The target was a putative adenylate kinase from Thermoprotei, and the sequence used may represent one domain of it.

Target sequence: MCRVIGISGTPGVGKTYVARRISEIINGLYIDLSKEVVDKKLYSSYDMERGSYVADPDKINDFIRELCEKNPDKIIVVDSHYPEIIDPSYIEKIFVLRANPEKIAERLCEREWPREKVIENIEAEILGVCLYNAVEEQDPFKICEIYEKDLEQAVEKILRILRGEDECRITYIDWISVLETSTPEEIYEKICVRRDISRQS

Starting minibinder sequence: DPKERVRRLLRGAVKYITGPLLSRIVELVRAIYRFFSSGSVSEEEVEELFDEIESDPDLTDEQLEAIRRFRRGFEELAEENR

Predicted structure:
């Protein structure tokens, strides 16, 4: 039986921290899906406009199935902003992490991501792309929206859900009201330029 | 509820929104929210944004159809709002 837990969310939300912590605690197998797509060529093409590979669902699902076969006693914990492309029969839960768009900007600028990429991800979080894609492609009862004060509380919430001690819910957090007072460009300028956050040392 | 109206419209379109289209959709969502919430953006201003998006020669057929469905949904809600 192949058992997959997806840790999803916009880049900058804290997926990697949460996915690694969950994997460690449950003795699961951590997978950075974006890294594996590049390393194992699990893509169909390269998108020049976006500067990124176009993931191939069939190749990804073959890769996941092989991991399950080699690790029959492990839950596969997938760190990805698109785990919903994984075969639904493998998916136990997808946890979609949410974060204030300013936090997204802060973290991506600390990583020194290009301006265009930071703004794109602010936009994606505001529109709820990861949440809506998960709900569209998977059983909504398997989708849990996670918005906590900090990443350790997110880990604790996820663990309680996995243990049946808390409910898996979708609250549809929206950032639409942020657009009332700010544009994504203005958020980027405020967080990444005015605070000079990329130059921290 | 302006937020719920925007959320309903967006739910059907998000799958087709990628790359440069994200910025255009964010602008559109902002305008639609303001139309329903404060009226600081007119229906005509929203329609102009849709026209600009639909004129993009780089849209796929699937993206264009998604935008047109989004537009029809907006127009239906705008009519109810009058």
């Amino acid at each position: 039986m192949c058992r997959v837990i997806g840790i999803s969310g916009t880049p900058g939300v804290g997926k990697t921290y949460v996915a690694r912590r969950i994997s460690e605690i449950i003795n699961g197998l951590y997978i950075d899906l974006s890294k594996e797509v590049v390393d194992k060529k699990l893509y169909s093409s390269y998108d020049m406009e976006r500067g990124s590979y176009v993931a191939d669902p069939d190749k990804i699902n073959d890769f996941i199935r092989e991991l399950c076969e080699k690790n029959p006693d492990k839950i596969i914990v997938v760190d990805s902003h698109y785990p919903e492309i994984i075969d639904p029969s493998y998916i136990e839960k997808i946890f979609v992490l949410r974060a204030n768009p300013e936090k997204i900007a802060e973290r991506l600028c600390e990583r020194e991501w290009p301006r265009e990429k930071v703004i794109e991800n602010i936009e994606a979080e505001i529109l709820g792309v990861c949440l809506y894609n998960a709900v569209e492609e998977q059983d909504p009862f398997k989708i849990c929206e996670i918005y906590e004060k900090d990443l350790e509380q997110a880990v604790e919430k996820i663990l309680r859900i996995l243990r049946g001690e808390d409910e898996c819910r979708i609250t549809y957090i929206d950032w639409i009201s942020v657009l009332e007072t700010s544009t994504p460009e203005e958020i980027y300028e405020k967080i990444c330029v005015r605070r000079d956050i990329s130059r921290q040392s | 509820d302006p937020k719920e109206r925007v959320r309903r419209l967006l739910r059907g379109a998000v799958k087709y929104i990628t790359g440069p289209l994200l910025s255009r959709i964010v602008e559109l969502v902002r305008a639609i929210y303001r139309f329903f919430s404060s009226g600081s953006v007119s229906e005509e201003e929203v329609e102009e944004l849709f026209d600009e998006i639909e004129s993009d020669p780089d849209l796929t057929d699937e993206q264009l159809e998604a935008i047109r469905r989004f537009r029809r949904g907006f127009e239906e809600l705008a009519e109810e709002n009058r």

The site was mostly helical, with the target's hydrophobic Leu127, Val129, Tyr132, Ile176 and Leu179 lying among acidic residues such as Glu123, Glu137, Asp174 and Glu180. All structures and binding changes were computed predictions rather than measurements. Each mutant was made from the baseline, the best design up to that point, and compared with it. Mutated positions always refer to the binder.

## Lys3His/Val26Met

In the first helix, Lys3 lay against target Asp174 and Ser177; in the second, Val26 contacted Glu123, Leu127, Leu179 and Pro184. The calculation strongly disfavored the mutant. His3 hydrogen-bonded to Asp174 and Met26 additionally reached Ile126, so added contacts may not have offset a lost charge or a poorer fit.

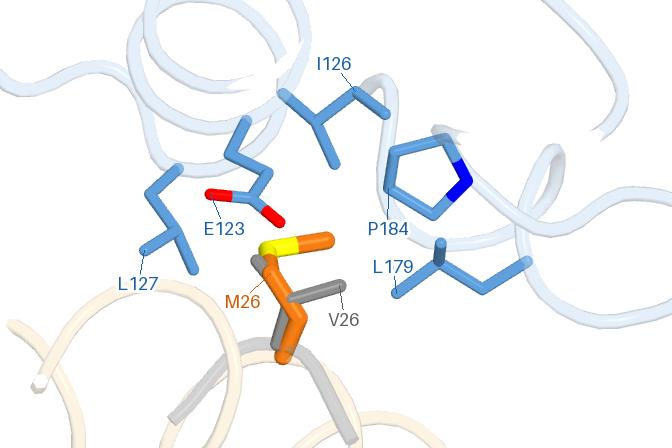
Val26Met near target Glu123, Ile126, Leu127, Leu179 and Pro184, with the old side chain gray, the new one orange and target residues blue. These views use one predicted model apiece and draw its polar contacts as dashes; the text follows the consensus of the predictions, so the two can differ.

## Lys15Glu/Leu22Ile

Loop residue Lys15 formed a salt bridge with target Glu137, and helical Leu22 rested on Glu120, Glu123 and Ala124. This mutant scored below the baseline. Glu15 made a backbone hydrogen bond to Asn133 but was probably repelled by Glu136 and Glu137, while Ile22 retained only Glu123.

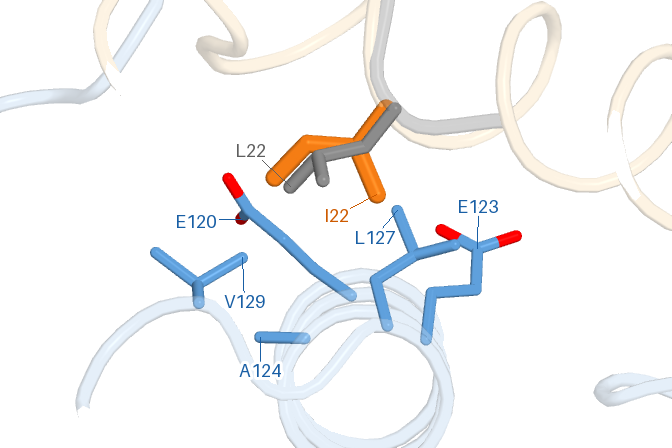
Leu22Ile beside target Glu120, Glu123, Ala124, Leu127 and Val129.

## Arg11Trp/Gly12Ala

In the loop, Arg11 grazed target Tyr132 and Tyr172, and Gly12 had no consistent partner. Predicted binding was essentially unchanged, and the baseline stood. Trp11 packed against both tyrosines and Ala12 remained free, but contacts lost elsewhere may have cancelled any benefit.

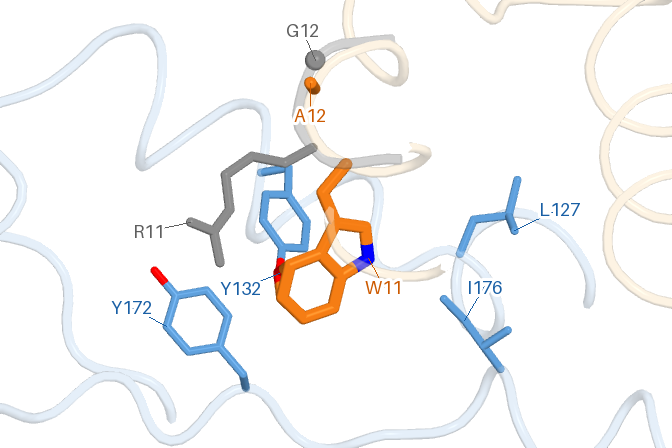
Arg11Trp/Gly12Ala with target Leu127, Tyr132, Tyr172 and Ile176.

## Lys3Tyr/Val26Lys

Lys3 adjoined target Asp174 and Ser177, while Val26 occupied the patch around Leu127 and Leu179. A large predicted loss followed. The binder could not be placed reliably, plausibly because a charge had been removed from an acidic neighborhood and another introduced into a largely hydrophobic one.

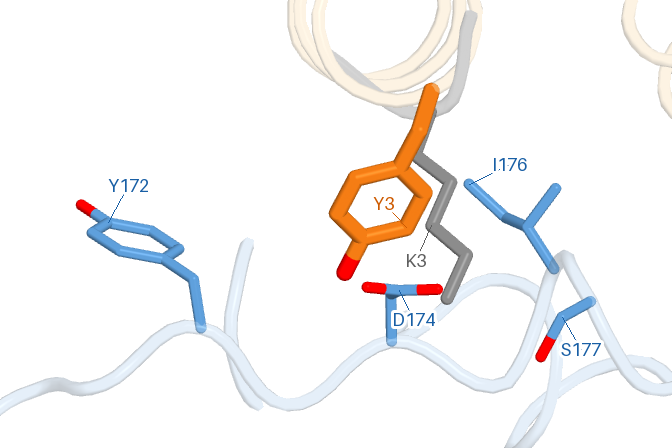
Lys3Tyr, laid onto the earlier design's pose, near target Tyr172, Asp174, Ile176 and Ser177.

## Leu10Ile/Pro20Leu

Leu10, in the first helix, brushed target Leu127, and Pro20, in the second, brushed Glu49. The calculation disfavored the pair. Ile10 packed against Leu127 and Tyr132, and Leu20 stayed peripheral. Binder Ser23 lost its hydrogen bond to target Glu123, perhaps reflecting a shift of the second helix.

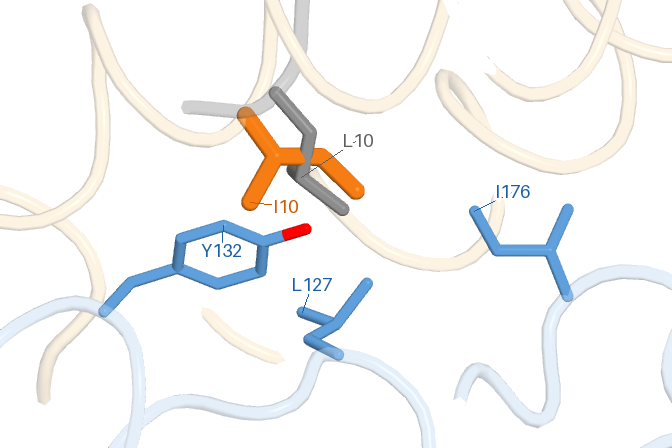
Leu10Ile with target Leu127, Tyr132 and Ile176.

## Asp1Gly/Arg30Ala

Terminal Asp1 made no lasting target contact, whereas Arg30, in the second helix, lay against target Leu179 and hydrogen-bonded to its backbone. The mutant scored above the baseline and replaced it. Gly1 remained free, and Ala30 still contacted Leu179. Binder Arg34 switched from the backbone of target Glu180 to that of Leu179, and Lys3 gained a salt bridge with Glu180. The smaller side chain may have allowed this rearrangement, although removing an acidic residue could also have helped.

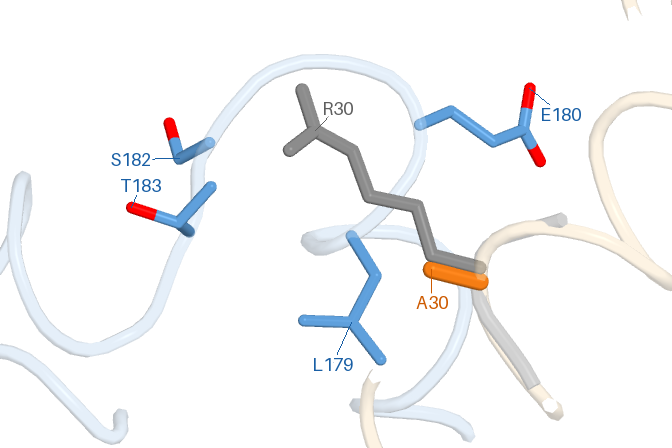
Arg30Ala near target Leu179, Glu180, Ser182 and Thr183.

## Arg7Tyr/Val14His

Arg7, in the first helix, formed a salt bridge with target Asp174 and touched Ile176; loop residue Val14 sat on Val129 and Tyr132. The mutant scored far below the baseline. Tyr7 contacted Tyr132 and Ile176 but could not form the salt bridge, and His14 lost Val129. Either loss could have been responsible.

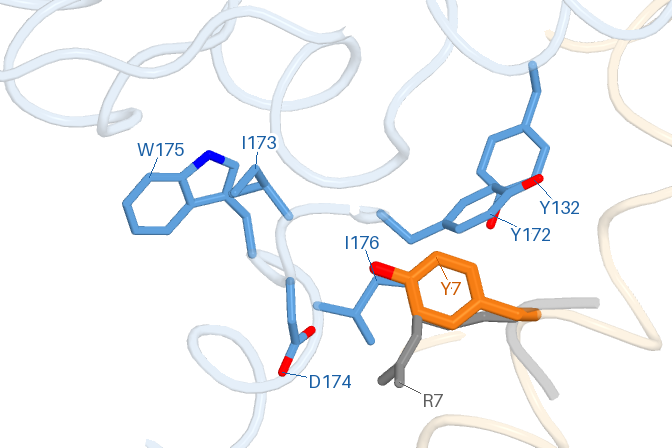
Arg7Tyr among target Tyr132, Tyr172, Ile173, Asp174, Trp175 and Ile176.

## Lys15Met/Ser23Gly

Lys15 paired with target Glu137, and Ser23, in the second helix, hydrogen-bonded to Glu123. The result was a predicted loss. Met15 lay against Glu136 and bonded to Asn133 through its backbone, while Gly23 reached Glu123 through its own. These contacts apparently did not replace the charge and the hydroxyl, and glycine may also have loosened the helix.

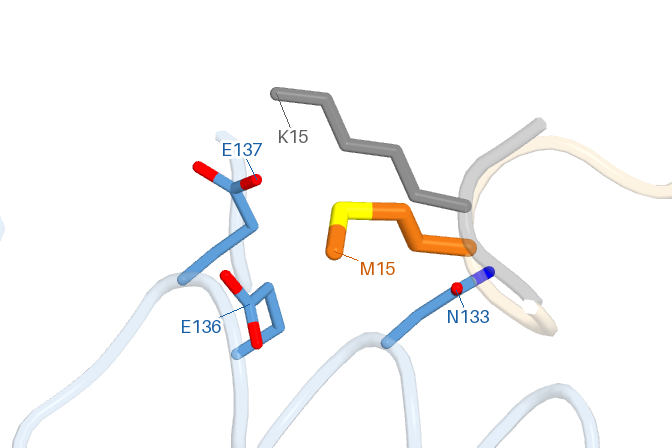
Lys15Met beside target Asn133, Glu136 and Glu137.

## Lys15Glu/Ile25Lys

Lys15 held its salt bridge to target Glu137, while Ile25, in the second helix, only skimmed Leu127. This combination was heavily disfavored by the calculation, and no dependable binding pose emerged. Charge repulsion at position 15 probably contributed, and a lysine near Leu127 may have compounded it.

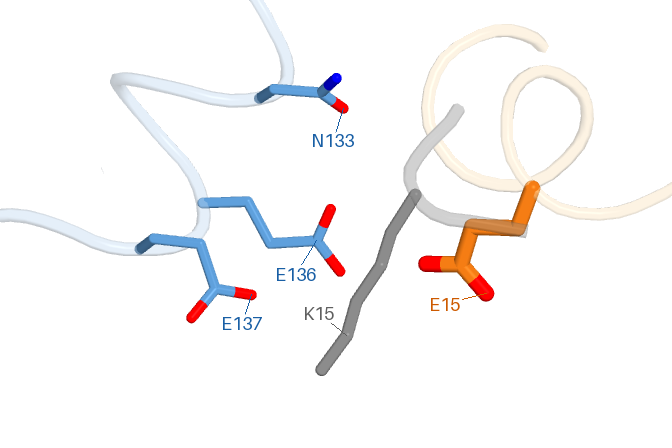
Lys15Glu near target Asn133, Glu136 and Glu137.

## Ala30Ile/Arg34Leu

In the second helix, Ala30 touched target Leu179 and Arg34 hydrogen-bonded to its backbone. The predicted loss was large. Ile30 still met Leu179, but Leu34 had no stable partner, and the salt bridge from binder Lys3 to target Glu180 disappeared. Losing the arginine's hydrogen bond was a likely cause, possibly alongside a poorer fit at position 30.

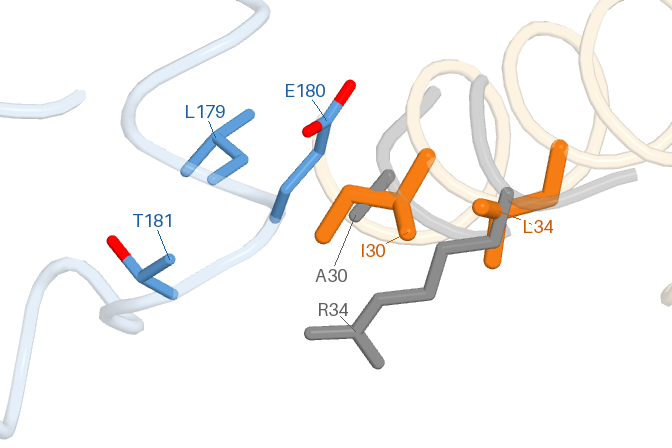
Ala30Ile/Arg34Leu with target Leu179, Glu180 and Thr181.

## Lys3Ser/Arg34Tyr

Lys3 paired with target Glu180, and Arg34 engaged the adjacent Leu179 backbone. The mutant fell far below the baseline in the calculation. Its placement was too uncertain to assign contacts, but removing two positive charges near the same acidic stretch offered a plausible explanation.

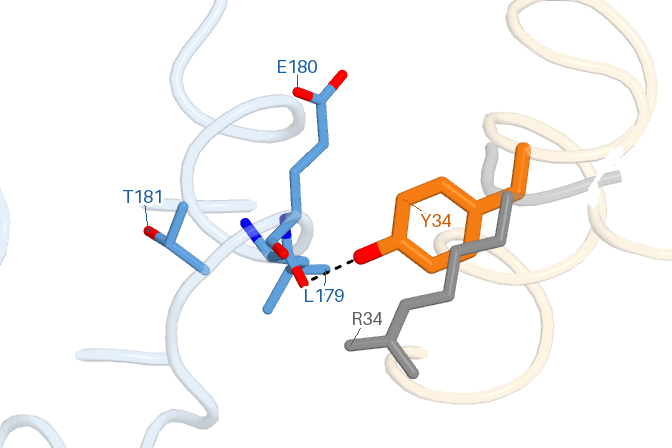
Arg34Tyr near target Leu179, Glu180 and Thr181.

## Pro20Ala/Tyr33Phe

Pro20 lightly touched target Glu49, and Tyr33, further along the second helix, lay across Ile176, Ser177 and Glu180. The calculation strongly disfavored this mutant. Ala20 and Phe33 kept the same partners, so the contacts did not explain the result.

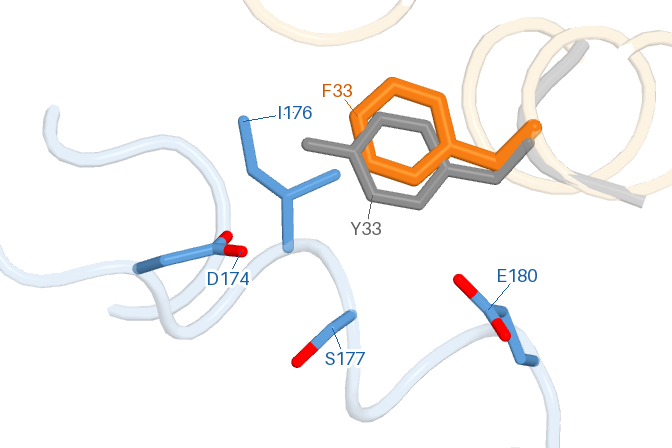
Tyr33Phe with target Asp174, Ile176, Ser177 and Glu180.

## Ala13Val/Val14Thr

In the loop, Ala13 had no regular target partner, and Val14 rested on target Val129 and Tyr132. The pair gave a predicted gain and became the baseline. Val13 stayed clear of the target, while Thr14 kept both contacts and added a hydrogen bond to Asn133; binder Arg11 also reached target Val135. Threonine probably suited the site by combining valine's shape with a hydroxyl, though Val13 may have influenced the loop.

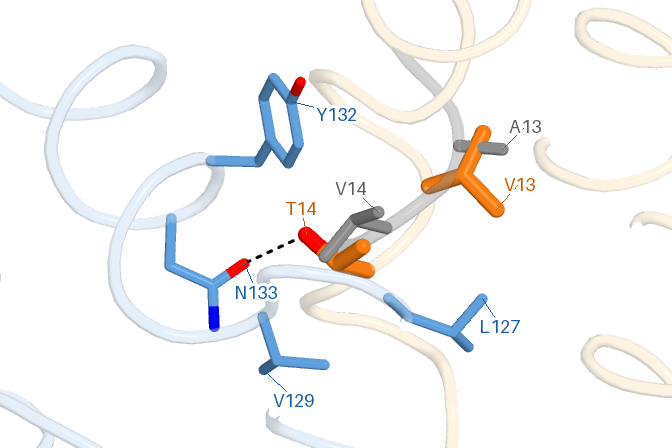
Ala13Val/Val14Thr near target Leu127, Val129, Tyr132 and Asn133.

## Gly12Ala/Thr14Leu

Gly12 grazed target Glu136, and Thr14 contacted Val129, Tyr132 and Asn133. A large predicted loss resulted. Ala12 made no persistent contact, and Leu14 reached Leu127 but gave up the Asn133 hydrogen bond. Since Gly12Ala had appeared in a neutral mutant on an earlier baseline, the bulkier leucine was the likelier cause.

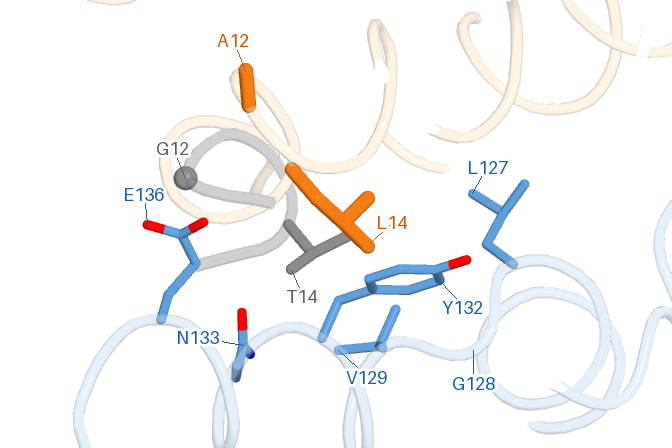
Gly12Ala/Thr14Leu among target Leu127, Gly128, Val129, Tyr132, Asn133 and Glu136.

## Thr14Gln/Leu22Arg

Thr14 sat on target Val129 and Tyr132 and bonded to Asn133, while Leu22 lay against Glu120 and Glu123. This mutant scored far below the baseline. Gln14 bonded to the Leu127 backbone but lost Val129 and Asn133, suggesting that it was too long. Arg22 contacted Glu123, Ala124 and Leu127 but approached target Arg50, which may have repelled it.

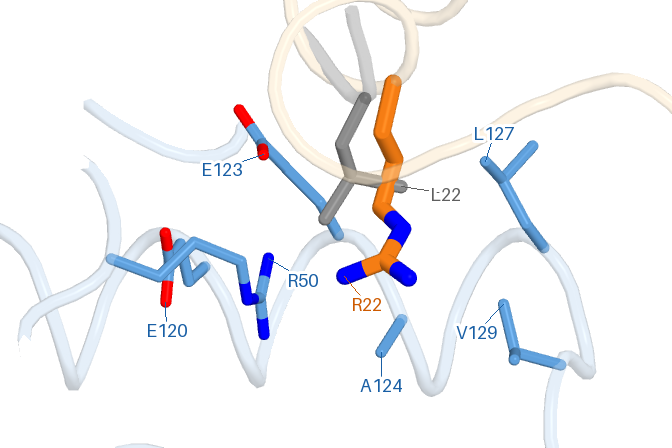
Leu22Arg with target Arg50, Glu120, Glu123, Ala124, Leu127 and Val129.

The best design overall carried Asp1Gly/Ala13Val/Val14Thr/Arg30Ala. It scored far above the starting binder, and its interface was predicted with confidence.

Final sequence: GPKERVRRLLRGVTKYITGPLLSRIVELVAAIYRFFSSGSVSEEEVEELFDEIESDPDLTDEQLEAIRRFRRGFEELAEENR

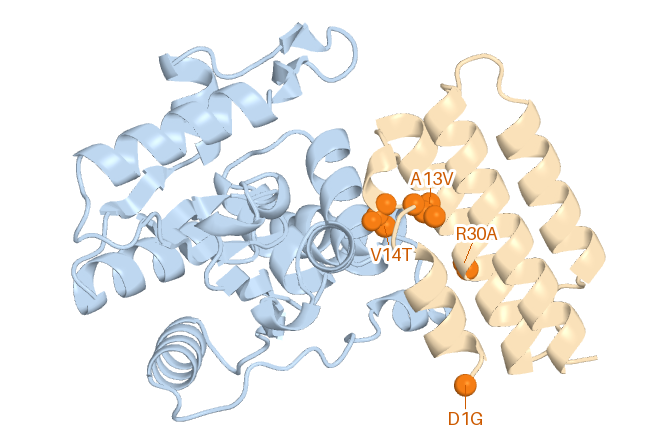
The final complex, with the target pale blue, the binder pale orange and side chains differing from the start as orange spheres.

Because mutations came in pairs, preferences at single positions remained inferences. The predictions favored binder Lys3, Arg7 and Lys15 opposite target Glu180, Asp174 and Glu137, with Arg34 bonding to the Leu179 backbone. They favored hydrophobic residues at binder positions 22, 25, 26 and 29, along the surface from target Glu120 through Leu127 to Ile176 and Leu179, and a small alanine at position 30. Position 14 was best served by a compact, branched threonine that could both pack and hydrogen-bond, while Ser23 and Tyr33 supplied hydrogen bonds to target Glu123 and Asp174 in the final model. The changes to avoid, by these predictions, were neutralizing or reversing those positive charges, placing charge in the hydrophobic patch, and enlarging position 14.